User: What surface does this minibinder cover on its target, a DNA-binding protein from Actinomycetota?

Target: MSLKPIDPEIMELAEGEVRLLGGRCGSCGEITFPRRDSCPTCGADGVQPVRLADRGVLWSWTIQRFPPPSPPYLPDGDDFTPFGLGYVELPGEVIVETRLTESDPARLHIGMPMRLTGVEVPAETDSAAITFAFAPEHEEGS

Starting binder: MELKDKMIEALEEFKKEKGLDDLEIEYDEEENRIVLSMEGIGEMGEDVNFQIHAIANRIAEENGIEDPVYFESYVDELIQHLR

Computed backbone of the complex, before any changes:
Amino acid sequence: MSLKPIDPEIMELAEGEVRLLGGRCGSCGEITFPRRDSCPTCGADGVQPVRLADRGVLWSWTIQRFPPPSPPYLPDGDDFTPFGLGYVELPGEVIVETRLTESDPARLHIGMPMRLTGVEVPAETDSAAITFAFAPEHEEGS
Amino acid sequence: MELKDKMIEALEEFKKEKGLDDLEIEYDEEENRIVLSMEGIGEMGEDVNFQIHAIANRIAEENGIEDPVYFESYVDELIQHLR
């Protein structure tokens, strides 16, 4: 069975790639994530869906040492492993709150390049789903 | 002024401006870290949490310091480690 996005209103899967869906205000041009029906800056109702960049820079980050109370982060059973959470700035767009695939403080630095990726998680419907995360961008000789 | 003093001064100003009477700000000299305590402060979706990250980035930028902190989050504590 193909996996489905955990929330198709904020993300899409296309050919195995994840993209985030934000909003762009037709009146003032502000970009938001998640998309709102009205612009939080100017109040206009003409917010159009926009596919956001899939690369950015780590703006800030933390190691979360407590389990989230709600899906998709709710751990299975009583075991919990601390994990990286961060704010990733998409160039010229918006800062996104996101889980990080890297959790070692020695490997995370403000300003490092990050790429969008998908992570499989349990879904509310007892099937698996894909949510989004950002990973350090690795170059192997492009 | 040392980096810790600038961070604490900015955080105390933020506390006063936002009327956050329940926010406790303490400096741990042994570990060189600032401990911020308030109900729910470790949840990243909270505006207070985001603003504390923003304050750290502002102070770092104003002083030409790259990557001067990282955070650890507990539900009611946000620990700011000074690098």

Advisor: It covers the target strand running from Trp59 to Gln64, the loop just beyond, and neighbours including Tyr87 and Ile95. The binder's second helix lies across Trp59, while its third strand pairs with the target's strand. All structures and effects described here come from a prediction model, with no binding measurements behind them.

User: What happens with Ile25 to Val, Ser73 to Thr and Val75 to Tyr in the binder?

Advisor: Predicted affinity is higher, and this variant becomes the parent sequence. In the third strand, Thr73 keeps serine's hydrogen bonds to target Thr62, Ile63 and Arg65. Loop residue Tyr75 rests against target Phe66, as valine does, and position 25, in the first strand, has no lasting target contact either way. Binder Phe71 gains a backbone hydrogen bond with target Trp61. Extended strand pairing may explain the gain, but no single substitution can be credited.

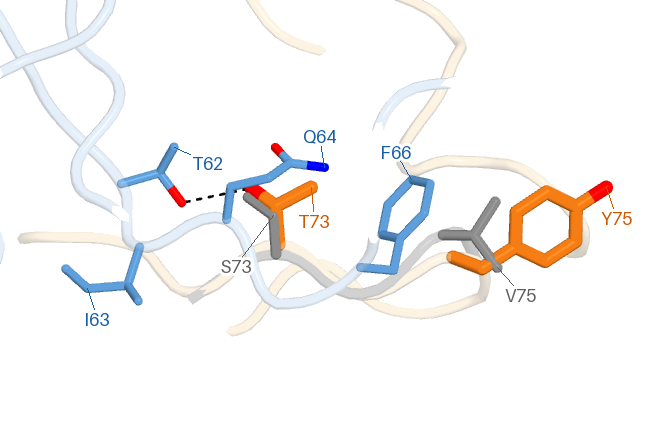
Ser73 to Thr and Val75 to Tyr near target Thr62, Ile63 and Phe66, with old side chains gray, new ones orange and target residues blue. Each close-up shows one of several predicted models, with close polar atoms joined by dashes; a bond that most other predictions lack is treated as absent in the text.

User: And Glu43 to Ser, Asp67 to Glu and Phe71 to Leu?

Advisor: This variant is predicted to bind far worse. Two loop contacts fade: Ser43 only grazes target Phe66 and Pro69, where glutamate sits snugly, and Glu67 loses aspartate's hydrogen bond to target Ile110 and most of its contact with His109. Leu71 still meets target Thr62 but loses the backbone bond with Trp61. New contacts from binder His53 and Tyr70 apparently cannot compensate.

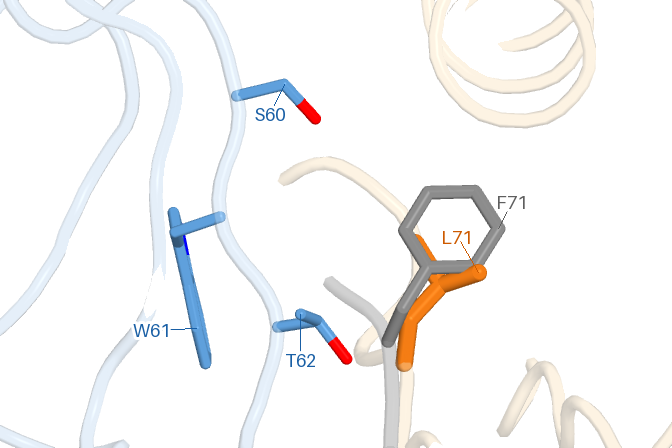
Phe71 to Leu beside target Ser60, Trp61 and Thr62.

User: What about Glu43 to Ala, Phe50 to Glu and Ala54 to Leu?

Advisor: Predicted affinity is far lower, and the binder cannot be placed reliably. In the parent's second helix, Phe50 nestles among target Trp59, Tyr87 and Ile95, and Ala54 meets Trp59. Charge on that hydrophobic patch, crowding from leucine or loss of the Glu43 contacts could each contribute.

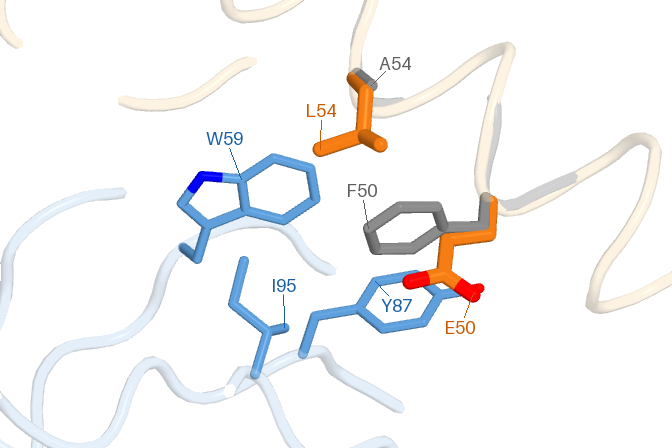
Phe50 to Glu and Ala54 to Leu, laid onto the parent's pose, with target Trp59, Tyr87 and Ile95.

User: Phe50 to Met alone?

Advisor: It is predicted to bind worse. Methionine reaches the same target residues, but binder Asn57 loses its packing against target Trp59, and the hydrogen bonds from binder Asp67 and Phe71 to target Ile110 and Trp61 disappear. A flexible chain may seat this parent's helix differently than a ring does.

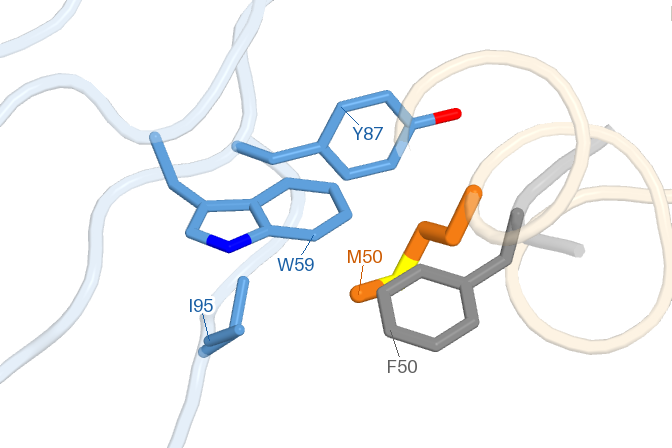
Phe50 to Met among target Trp59, Tyr87 and Ile95.

User: How does Glu72 to Val fare?

Advisor: Much lower affinity is predicted, with no dependable binding arrangement. Glu72, in the third strand, lies along target Arg65 and forms a salt bridge with it. Valine is short and uncharged, so losing that pairing is a likely cause.

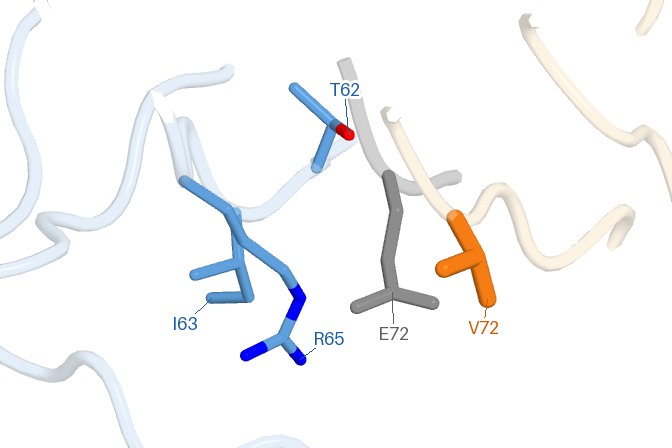
Glu72 to Val with target Thr62, Ile63 and Arg65.

User: And Phe71 to Ile?

Advisor: Predicted affinity is lower. Isoleucine keeps the contacts with target Thr62 and Ile63 but not the backbone bond with Trp61. Binder His53 and Asn57 also lose their packing against target Trp61 and Trp59, respectively. Isoleucine generally suits strands, which suggests that the ring's shape matters here.

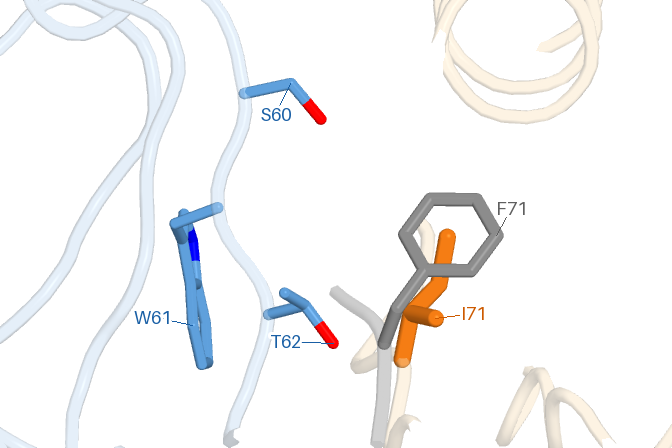
Phe71 to Ile beside target Ser60, Trp61 and Thr62.

User: What does Ile8 to Val do?

Advisor: Predicted affinity is essentially unchanged. Neither side chain at this first-helix position keeps contact with the target, and the parent sequence retains isoleucine.

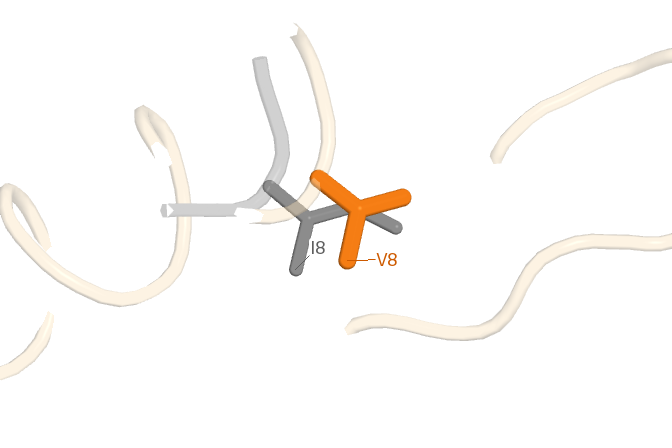
Ile8 to Val, with no target residue near enough to draw.

User: Glu43 to Tyr?

Advisor: The variant is predicted to bind worse. Tyrosine lies against target Phe66 and Pro69 just as glutamate does, so the contacts leave the drop unexplained.

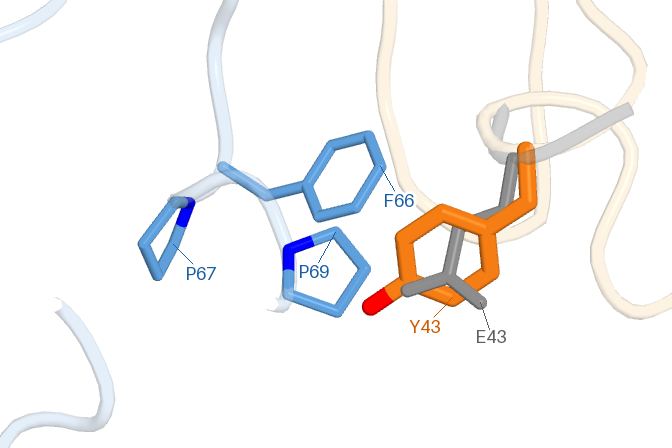
Glu43 to Tyr near target Phe66, Pro67 and Pro69.

User: What about Leu82 to Phe?

Advisor: This one is predicted to bind better and becomes the parent sequence. Neither residue, in the binder's fourth strand, holds a contact with the target. An effect on the binder's own packing is possible, but the contacts do not establish one.

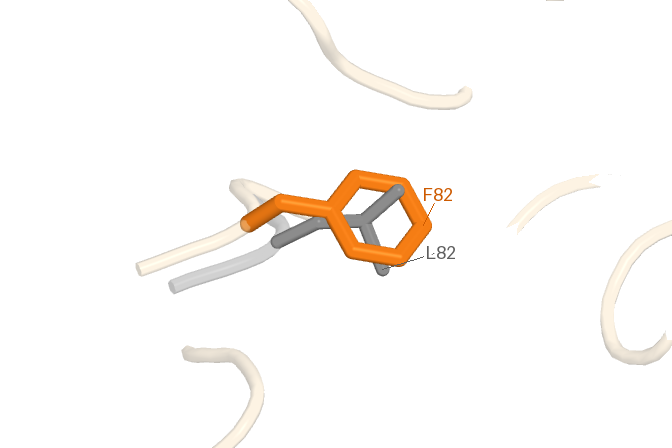
Leu82 to Phe, with no target residue within drawing range.

User: And Phe50 to Tyr, Asp67 to Gly and Thr73 to Asn?

Advisor: Predicted affinity is much lower. Tyr50 loses contact with target Ile95, and Gly67 gives up His109 and Ile110. Asn73 keeps the backbone pairing but bonds to target Gln64 instead of Thr62. Binder Arg83 also loses hydrogen bonds to the backbone of target Pro105 and Leu108. This variant alone cannot separate these losses.

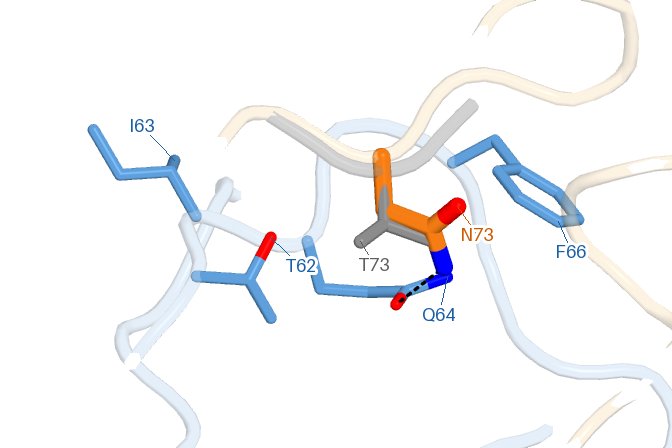
Thr73 to Asn near target Thr62, Ile63, Gln64 and Phe66.

User: How about Glu46 to Ala, His53 to Ala and Tyr74 to Glu?

Advisor: Together they give lower predicted affinity. His53, in the second helix, hydrogen-bonds to target Ser60 and fits against Trp61 and Tyr87, whereas alanine meets only Trp59. In the binder's loops, position 46 trades a faint contact with target Arg36 for faint ones with Tyr87 and Glu97, and position 74 stays against Arg65. Losing histidine is a plausible cause, though it is not isolated.

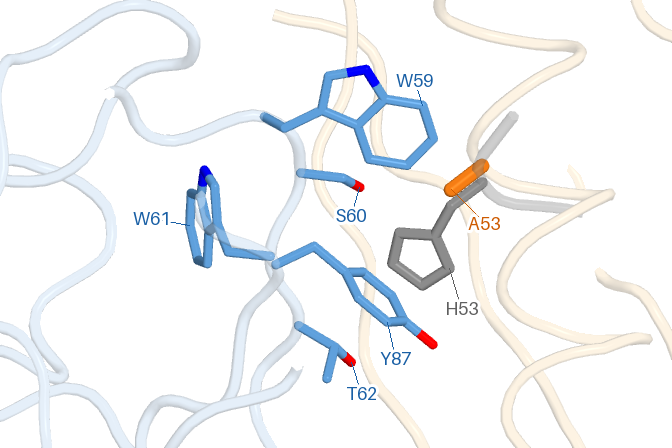
His53 to Ala with target Trp59, Ser60, Trp61 and Tyr87.

User: Phe71 to Val?

Advisor: It is predicted to bind far worse. Like leucine and isoleucine, valine holds on to target Thr62 and Ile63 but loses the backbone bond with Trp61. Binder His53 and Tyr70 pick up contacts with target Trp59 and Ile63, suggesting that the interface shifts around the smaller side chain.

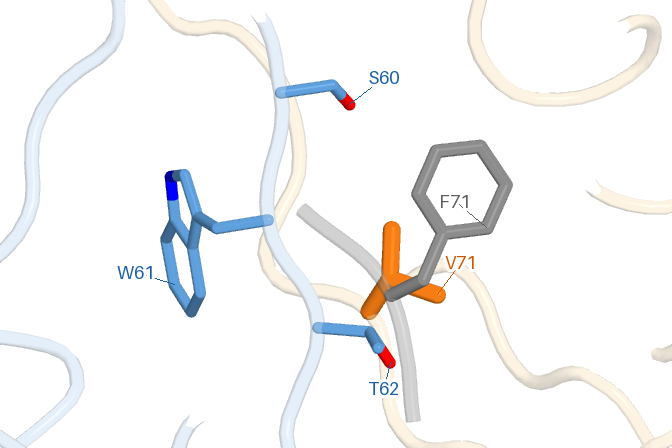
Phe71 to Val beside target Ser60, Trp61 and Thr62.

User: What does Phe50 to Met do in the current parent sequence?

Advisor: Predicted affinity stays about level, and the substitution is not kept. Methionine again covers phenylalanine's patch. Binder Asn57 loses its packing against target Trp59, while binder Arg83 gains some against Pro105. The hydrogen bonds to target Ile110 and Trp61 survive this time, so methionine's cost seems to depend on the surrounding sequence.

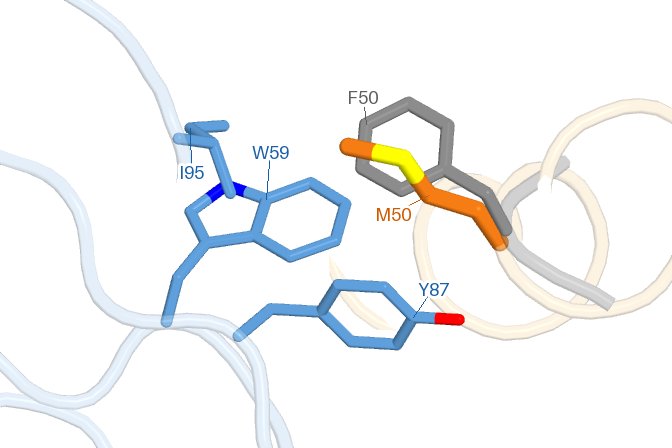
Phe50 to Met with target Trp59, Tyr87 and Ile95.

User: And Phe50 to Tyr by itself?

Advisor: It is predicted to bind about equally well, and Phe50 stays. Tyrosine keeps target Trp59 and Tyr87 but loses Ile95. This suggests that the earlier drop involving Tyr50 owes more to Gly67, Asn73 or the combination.

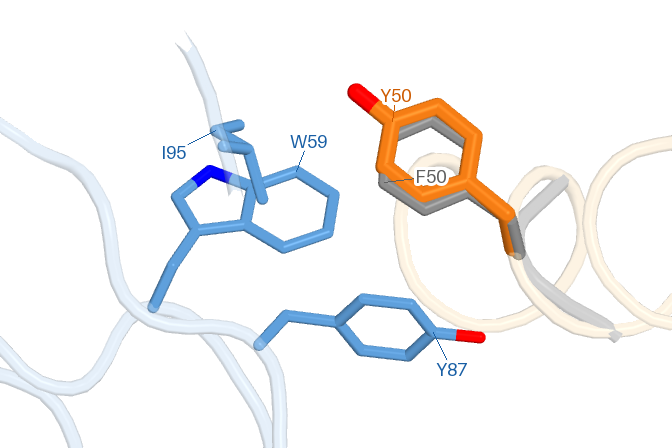
Phe50 to Tyr near target Trp59, Tyr87 and Ile95.

User: What about Phe50 to Ile, Asn57 to Glu and Tyr70 to Lys?

Advisor: Far lower affinity is predicted, and the binder's placement is uncertain. In the parent, Phe50 covers the hydrophobic patch, Asn57 hydrogen-bonds to the backbone of target Trp59, and third-strand Tyr70 leans on target Trp61 and Pro105. Removing rings while adding charges probably suits this largely nonpolar surface poorly, but each substitution's share is unknown.

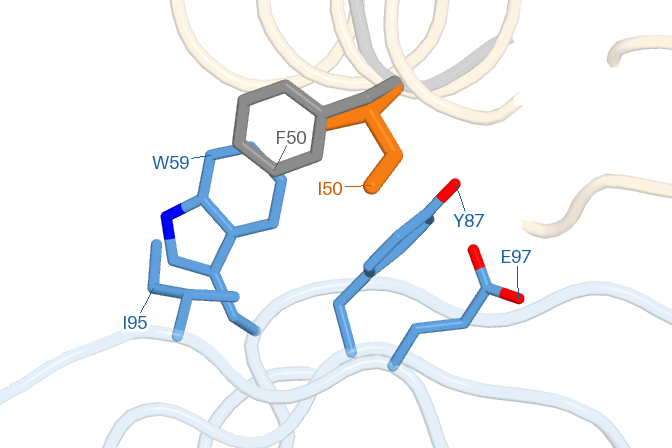
Phe50 to Ile, laid onto the parent's pose, with target Trp59, Tyr87, Ile95 and Glu97.

User: Asn57 to Asp?

Advisor: Predicted affinity is lower. This second-helix residue still touches target Trp59 but loses the hydrogen bond to its backbone. Asparagine's amide can donate to a carbonyl and charged aspartate cannot, which likely explains the difference.

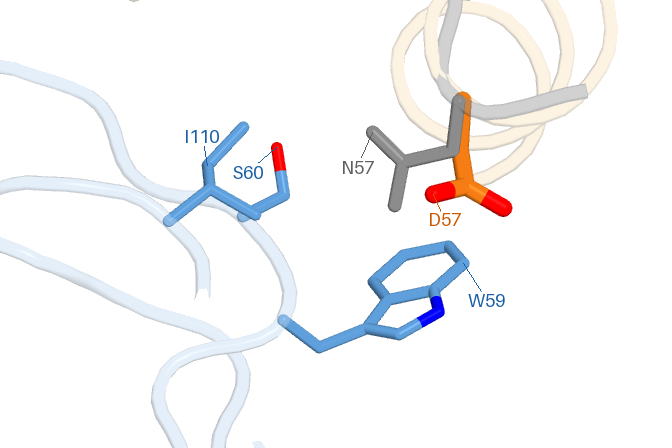
Asn57 to Asp near target Trp59, Ser60 and Ile110.

User: Which design comes out best, and what does this target want?

Advisor: The best carries Ile25 to Val, Ser73 to Thr, Val75 to Tyr and Leu82 to Phe, and is predicted to bind far better than the start.

Final binder: MELKDKMIEALEEFKKEKGLDDLEVEYDEEENRIVLSMEGIGEMGEDVNFQIHAIANRIAEENGIEDPVYFETYYDELIQHFR

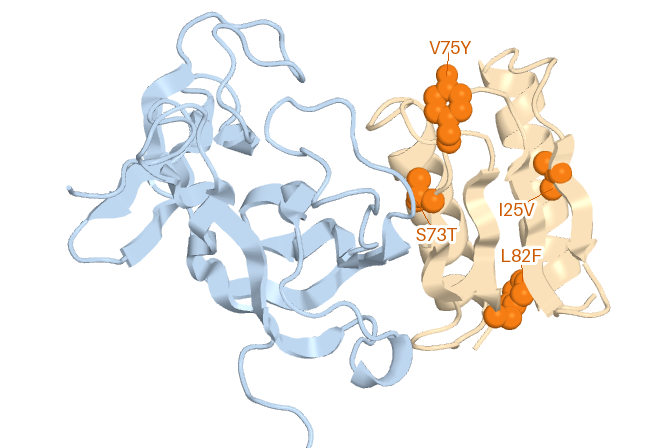
The whole final complex, with the target pale blue, the binder pale orange and side chains that differ from the start as orange spheres.

The predictions favor a binder strand paired with target Trp61 through Arg65, with phenylalanine at 71, glutamate at 72 facing target Arg65, and a small hydroxyl side chain at 73 for target Thr62. On the binder's helix, they favor an aromatic ring at 50, with methionine tolerated in one background, and a hydrogen-bond donor at 57. Support for binder His53, Ala54, Asp67, Tyr70, Thr73 and Tyr75 rests on contacts and combined substitutions only, while Phe82 helps without a steady target contact.

They disfavor branched aliphatic residues at binder position 71, valine at 72, aspartate at 57, tyrosine at 43 and, less certainly, new charges against the target's tryptophans.